The target is integrin beta-4: GSSGSSGSHDSRLTAGVPDTPTRLVFSALGPTSLRVSWQEPRCERPLQGYSVEYQLLNGGELHRLNIPNPAQTSVVVEDLLPNHSYVFRVRAQSQEGWGREREGVITIESQVSGPSSG

The starting binder is a nanobody, numbered sequentially along its chain like the target: QVQLVESGGGSVQPGGSLRLSCVVSGYILDSTLLGWFRQVPGKGLEWVSGILKEDSDTYYADSVKGRFTISQDNAKNTVYLQMNSLKPEDTAMYYCAAIQFDEELGKLVYYWGKGTQVTVSS

A model of the two together, with the target as the first chain:
């Protein structure tokens, strides 16, 4: 048995599916582009890959990115709307199915306040 | 406290080259983008280039691709922008910046240098 687990774990959800990925990390790459990163979750079975979903926080079209390489723990997202907030959800897959997703929210600001404002 | 100090600006003829430097002090996260913005008086800021601290991946605005090269020296906490084939439209105040995600605020936070002037004229 794993020790140190806390909170919302439900053992009926899955023998053999991956744990939830760890906290999402966001890096700006440009004005409308981000890298979204996570850490590989624990899993009793080999991981097969990840799904990254995102949409505007207030709702809208859901975008999905399929990552069939389990060694890849980041993804670049382009064409984001400035001055909008997005929710990102990342989950991992094993042969037993999908684990529970990790959610993160980020606001995309245009880079406008700058040094000239001071 | 994060501080950014630029140097290397100056005047050059069209077609010339300059190298900007930015010394970073204080703690920044490995996920931080370090880079450069520029501003022509009376215009908004334009993003120029960035480099990710953790893996040195580089990013460029279309207007400078092939002419500018960003790099970093982590031992010196310094970011460089090599600017070649300079044009009059590259004339601007150039600002070093660090862009870091603040998890508690859920947004990007910007740290700025004071700027270094680049002037390209005949």
């Amino acid at each position: 048995g794993s020790s140190g687990s806390s909170g919302s774990h439900d053992s009926r959800l899955t023998a053999g599916v991956p744990d939830t990925p760890t906290r999402l990390v966001f890096s700006a790459l440009g004005p409308t582009s981000l890298r979204v990163s996570w850490q590989e979750p624990r899993c009793e079975r080999p991981l097969q890959g990840y799904s990254v979903e995102y949409q505007l926080l207030n709702g809208g079209e859901l975008h999905r990115l399929n990552i069939p390489n389990p060694a890849q723990t980041s993804v670049v997202v382009e064409d984001l709307l400035p001055n909008h907030s997005y929710v990102f959800r990342v989950r991992a897959q094993s042969q037993e199915g999908w684990g529970r997703e990790r959610e993160g929210v980020i606001t995309i600001e245009s880079q406008v306040s700058g040094p000239s404002s001071g | 406290q994060v501080q950014l100090v630029e140097s290397g600006g100056g005047s050059v003829q069209p077609g010339g080259s300059l190298r900007l430097s930015c010394v970073v002090s204080g703690y920044i996260l490995d996920s931080t983008l370090l880079g450069w913005f520029r501003q022509v008086p009376g215009k908004g800021l334009e993003w120029v280039s960035g480099i990710l601290k953790e893996d040195s991946d580089t990013y460029y605005a279309d207007s400078v691709k092939g002419r500018f090269t960003i790099s970093q020296d982590n031992a010196k906490n310094t970011v460089y922008l090599q600017m070649n084939s300079l044009k009059p439209e590259d004339t601007a105040m150039y600002y070093c910046a660090a862009i870091q995600f603040d998890e508690e605020l859920g947004k990007l936070v910007y740290y700025w240098g004071k700027g270094t002037q680049v002037t390209v004229s005949s």

Every structure here, and every gain, loss or tie in binding, is a computational estimate rather than a measurement.

Is F101→W with K107→R affinity-enhancing, affinity-reducing or affinity-neutral? In the binder's CDR3, F101 packs against target F26 and I106, while K107 lies against target E109 and forms a salt bridge with it.

Result: Affinity-reducing, by prediction, so the starting design remains the parent. W101 extends its contacts to target L24 and V25, and R107 keeps the salt bridge but loses the packing. Touching more of the target need not mean fitting it better, though either mutation could be responsible.

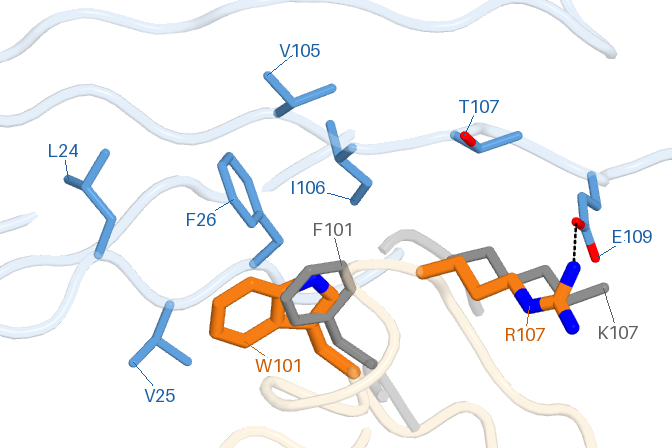
F101→W and K107→R near target F26, I106 and E109, with old side chains gray, new ones orange and target residues blue. In every panel, a dashed line is a polar contact in that particular model; a bond that most other predictions lack is treated as absent in the text.

Should L52→F with E103→I be avoided? The binder's L52, in CDR2, rests on target L29, and its E103, in CDR3, packs and forms a salt bridge with target R23.

Result: Yes, predicted binding drops sharply. The variant has no reliable bound structure. Isoleucine cannot pair with a charge and phenylalanine may crowd the target, but these costs cannot be separated.

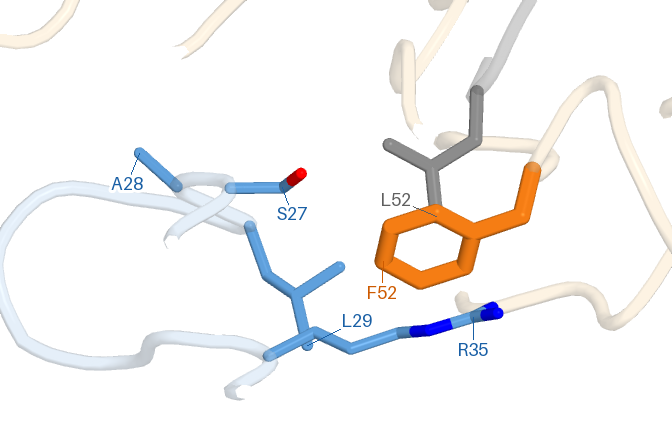
L52→F beside target S27, A28, L29 and R35.

Should Y110→A be considered a gain-of-binding variant? The binder's Y110, in CDR3, lies against target Q111.

Result: No, it is predicted to lose a great deal of binding. No convincing complex emerges. A lone methyl group is probably too little to support this part of the interface.

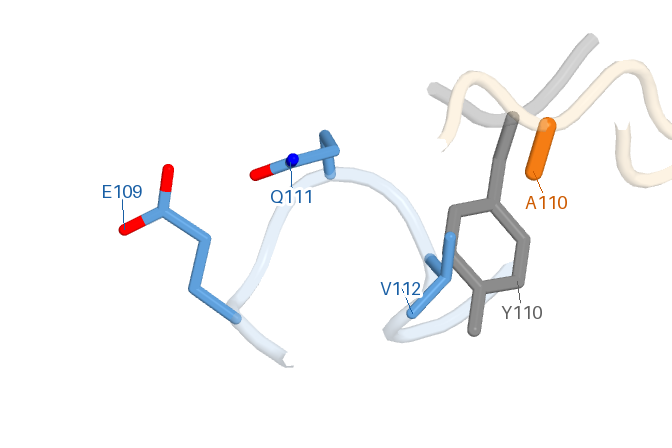
Y110→A near target E109, Q111 and V112.

How does F101→I alter the way the binder recognises the target? The parent's aromatic ring sits on target F26 and I106.

Result: Predicted recognition improves, and this variant becomes the parent. I101 keeps those partners and adds target S27. Binder L108 gains backbone hydrogen bonding with target T107, and binder L33 and F37 reach target G30 and P31 respectively, although binder S31 loses its hydrogen bond to target S27. A compact hydrophobic side chain may let CDR3 settle closer to the target's strand.

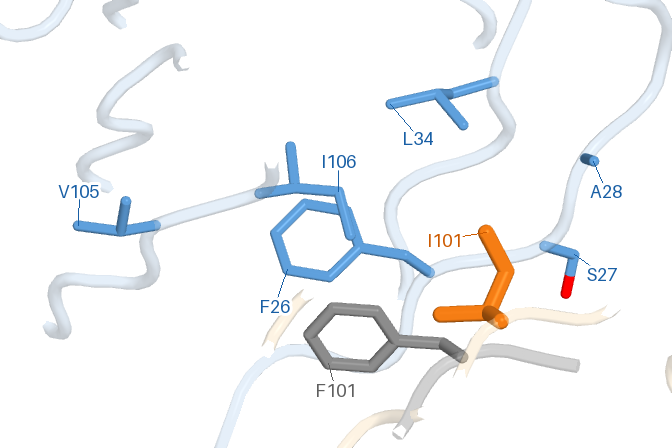
F101→I among target F26, S27, A28 and I106.

Does L29→Y with Y110→T enhance affinity, reduce it or leave it alone? The binder's L29, in CDR1, has no lasting contact with the target, while its Y110 now touches target S110 and Q111.

Result: It enhances predicted affinity, and both mutations join I101 in the new parent. The binder shifts position. T110 packs against target P31 and pairs its backbone with target E109 and Q111. Binder I99 picks up target G30 and P31, and I101 picks up target A28, while binder L33 and W47 give up some packing. Y29 still makes no stable contact, so threonine, which suits extended strands, is the likelier cause, but the pair does not prove it.

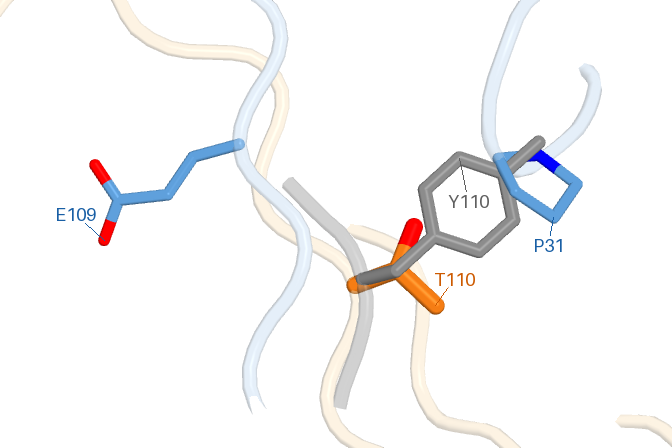
Y110→T near target P31 and E109, with the earlier binder superimposed on the variant's pose.

Should L33→Y with T110→S be avoided? The binder's L33, in CDR1, contacts target L29, and T110 holds target P31 along with the backbone of E109 and Q111.

Result: Yes, modelled binding falls, and the parent stays. Y33 spreads over target A28, L29 and G30, and S110 keeps threonine's contacts, but binder L108 loses touch with target L34. The larger ring may displace CDR3, or serine may hold the strand less firmly.

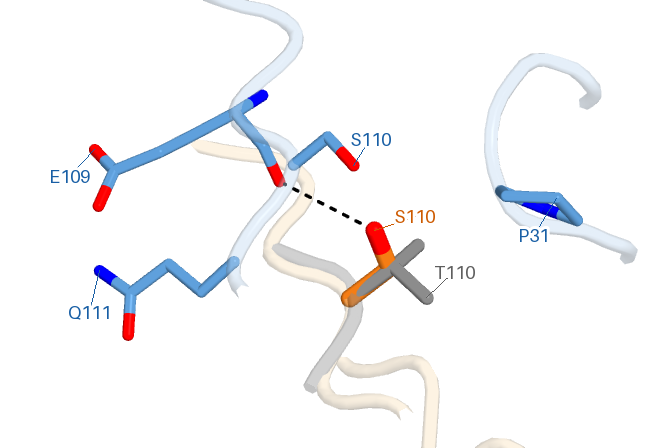
T110→S beside target P31, E109, S110 and Q111.

Is L33→M a gain-of-binding variant? Here only the binder leucine that leans on target L29 changes.

Result: No, it loses binding in the prediction. M33 merely grazes target L29. Methionine is also hydrophobic, but its flexible, unbranched chain seems to fill this spot less well than leucine.

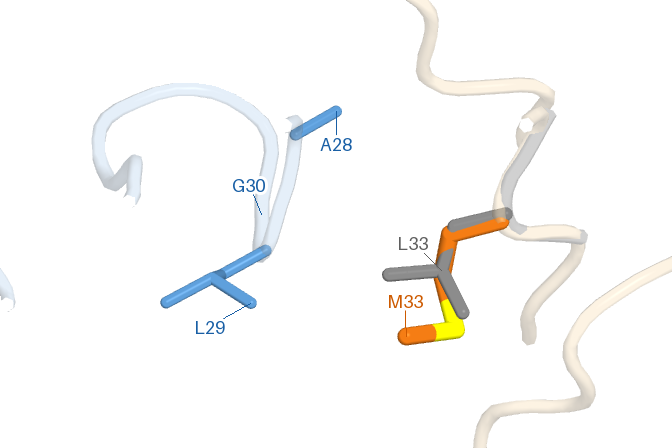
L33→M next to target A28, L29 and G30.

What does K107→T do to recognition? In the current parent, binder K107 packs against target T107 and forms a salt bridge with target E109.

Result: Computed recognition worsens. The binder's new threonine touches both target residues, but the salt bridge is gone. That suggests the positive charge is useful, although the earlier variant containing arginine shows that keeping it does not guarantee a good outcome.

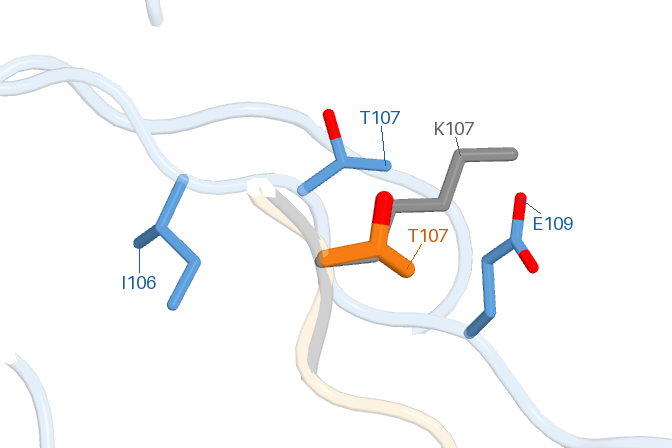
K107→T facing target I106, T107 and E109.

Is Y111→T affinity-enhancing, affinity-reducing or affinity-neutral? The binder's Y111, at the end of CDR3, rests against target Q111.

Result: About affinity-neutral, as modelled, so the parent keeps Y111. Binder T111 packs against target Q111 and S113 and hydrogen bonds to the former, while binder L4 gains a backbone hydrogen bond to target S113. These polar contacts may only make up for the lost ring and the water they displace.

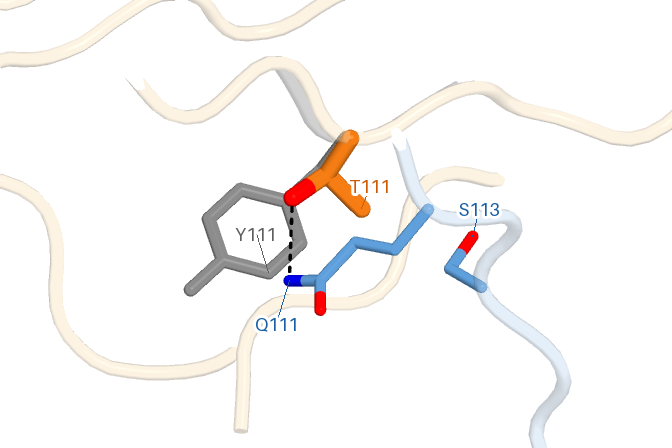
Y111→T beside target Q111 and S113.

Should I99→R with T110→Q be avoided? The binder's I99, in CDR3, covers target G30 and P31, and T110 also meets P31 while pairing with the target's backbone.

Result: Yes, binding is expected to drop steeply. No dependable pose is found. Both mutations bring long polar side chains to a small nonpolar patch, which plausibly disrupts packing, though neither can be blamed individually.

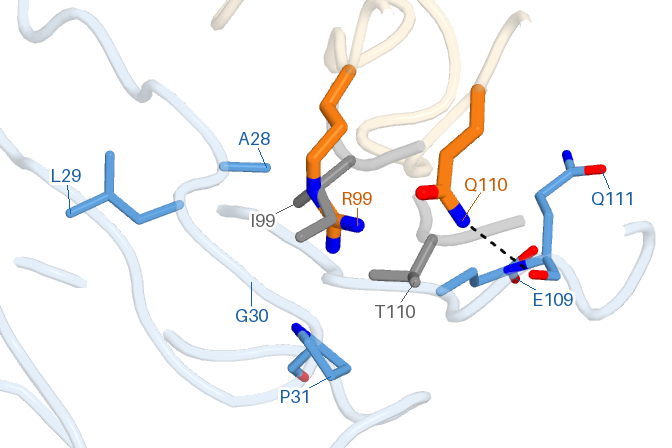
I99→R and T110→Q around target G30, P31, E109 and Q111.

Does Q100→E with V109→I count as a gain-of-binding variant? In the binder's CDR3, Q100 only brushes target A28, and V109 packs against target Q111.

Result: No, predicted binding is roughly neutral, and neither mutation is kept. E100 and I109 make the same contacts as the residues they replace. The added charge and methyl group apparently find little to engage, unless their effects cancel.

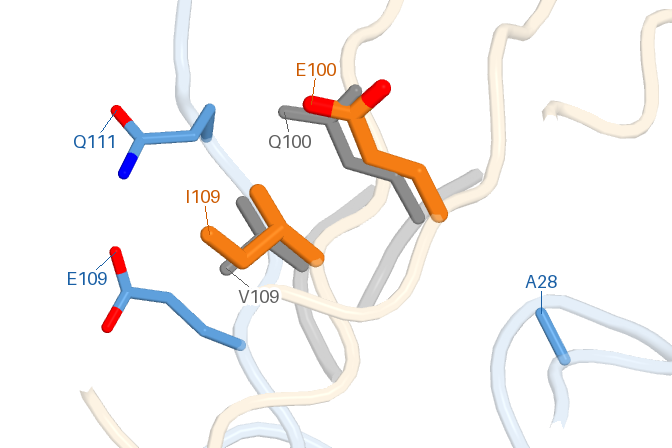
Q100→E and V109→I near target A28, E109 and Q111.

How does L108→I with T110→V alter recognition? Binder L108 nestles among target A28, L34 and I108, with its backbone bonded to target T107 and E109. Binder T110 continues that pairing to target Q111 and touches P31.

Result: Predicted recognition becomes far worse. Although both mutations preserve size, the complex can no longer be modelled with confidence. Moving leucine's branch toward the backbone may spoil its fit, or threonine's hydroxyl may matter in a way its contacts do not reveal.

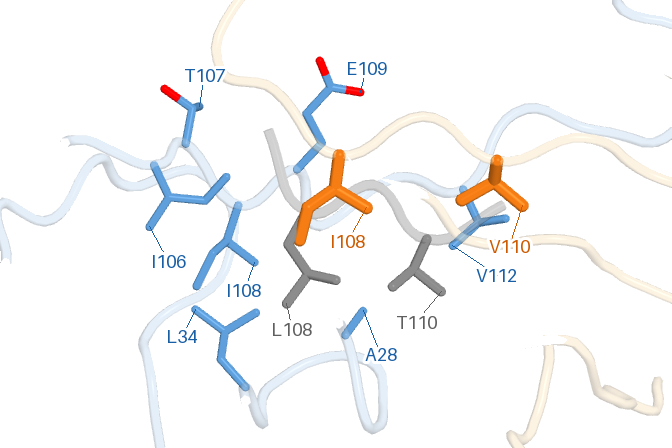
L108→I and T110→V by target A28, L34, T107, I108 and E109.

Where does I101→L belong: affinity-enhancing, affinity-reducing or affinity-neutral? The parent's I101 lies along target F26, S27 and A28.

Result: Affinity-reducing, according to the prediction. L101 keeps target F26 and S27 but trades A28 for I106, and a new backbone hydrogen bond from binder L4 to target S113 does not compensate. Since isoleucine has also beaten phenylalanine here, its branch near the backbone seems to matter beyond hydrophobicity alone.

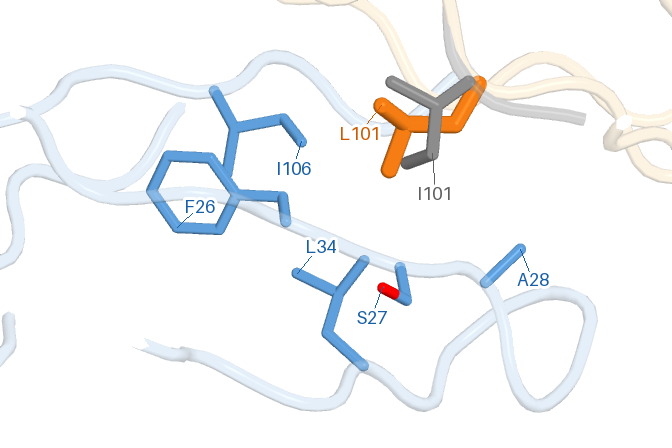
I101→L among target F26, S27, A28 and I106.

Should I99→V be avoided? This mutation trims a carbon from the binder side chain that covers target G30 and P31.

Result: Yes, computed binding drops. V99 still touches both and adds target A28, so the contacts do not explain the loss. The shorter side chain may simply pack less snugly.

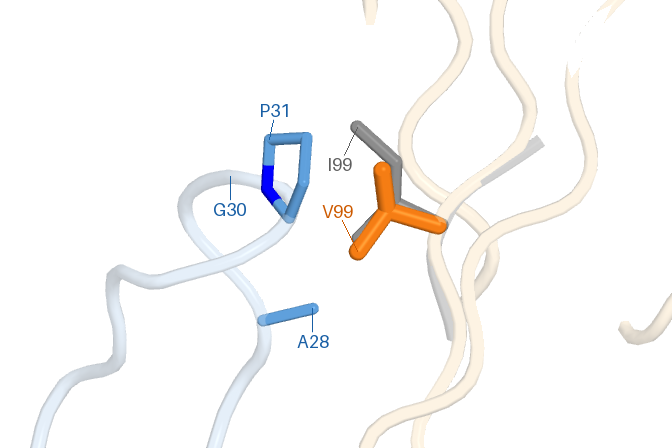
I99→V against target A28, G30 and P31.

Should I99→W be considered a gain-of-binding variant? The same binder isoleucine over target G30 and P31 now gives way to a large aromatic ring.

Result: No, the predicted loss is large. The variant finds no credible placement on the target, probably because tryptophan has too little room. Together with the valine and arginine variants, this points to a site that suits a nonpolar residue of isoleucine's size.

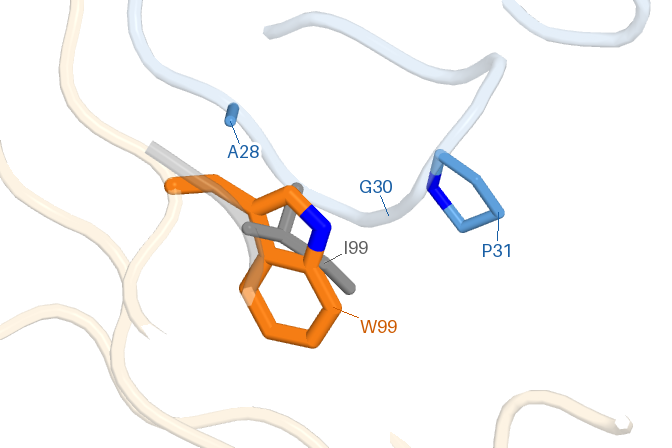
I99→W near target A28, G30 and P31.

How does L108→R change recognition? The binder's leucine sits against target A28, L34 and I108, within the stretch of CDR3 that pairs with the target's backbone.

Result: Modelled recognition deteriorates badly, leaving no trustworthy pose. Arginine would have to fit a long, charged side chain among hydrophobic residues, which is likely to be costly.

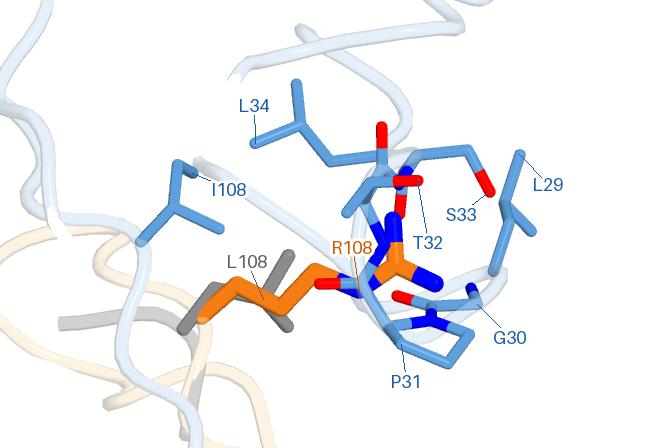
L108→R near target P31, L34 and I108, with the variant overlaid on the parent's pose.

Is L108→F affinity-enhancing, affinity-reducing or affinity-neutral? A nonpolar ring replaces the binder leucine that meets target A28, L34 and I108.

Result: Strongly affinity-reducing in the prediction. The bound arrangement is again uncertain. Hydrophobicity alone appears insufficient: every variant that replaces this leucine fares far worse, suggesting that the site selects for its shape.

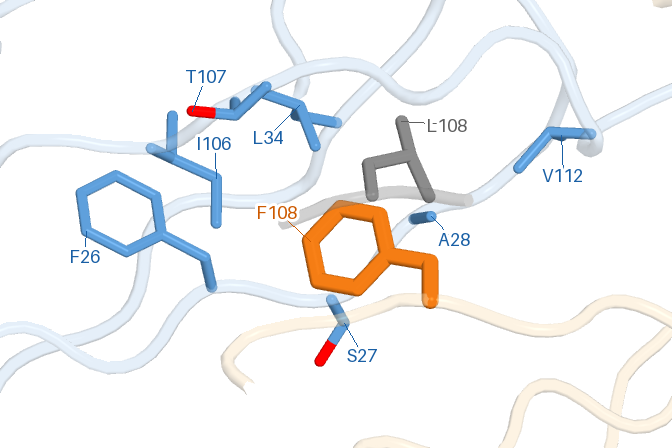
L108→F among target F26, A28, L34 and I106.

The best design overall carries L29→Y, F101→I and Y110→T. Its predicted binding is far better than that of the starting nanobody, and its modelled interface is moderately confident.

Its sequence is: QVQLVESGGGSVQPGGSLRLSCVVSGYIYDSTLLGWFRQVPGKGLEWVSGILKEDSDTYYADSVKGRFTISQDNAKNTVYLQMNSLKPEDTAMYYCAAIQIDEELGKLVTYWGKGTQVTVSS

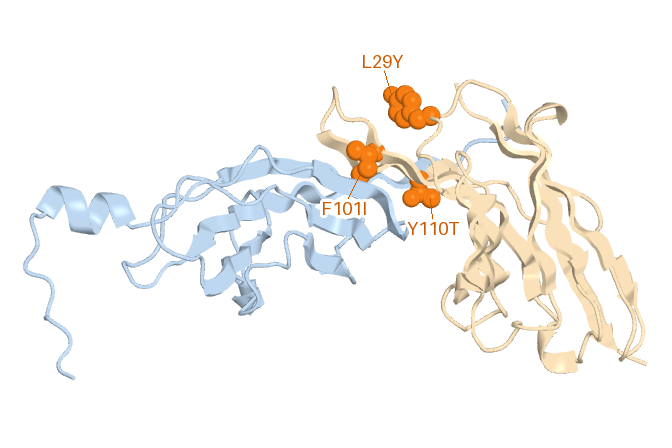
The whole final complex, with the target pale blue, the binder pale orange and the side chains that differ from the start as orange spheres.

What, then, does this target want from a binder? The predictions favor a CDR3 that lies alongside the target strand from T107 to Q111, held by backbone hydrogen bonds from binder G106, L108 and T110 and the adjoining framework residue W112. They favor lysine at binder 107, opposite target E109, and threonine at binder 110, against target P31, although threonine was only ever introduced or replaced alongside another mutation.

Beside that strand, they favor closely fitted aliphatic side chains on the binder: leucine at 108 for target A28, L34 and I108, isoleucine at 101 for target F26 through A28, isoleucine at 99 for target G30 and P31, and leucine at 33 for target L29. Binder F37 and W112 also rest on target P31. Binder positions 100, 109 and 111 appear more tolerant, at least of the mutations tried.

The predictions argue against bulky rings or arginine at binder 99 and 108, and against removing the charge at 107. Even conservative swaps at binder 33, 99 and 101 lower predicted binding, so the shape of a side chain appears to count for more than how many target residues it reaches.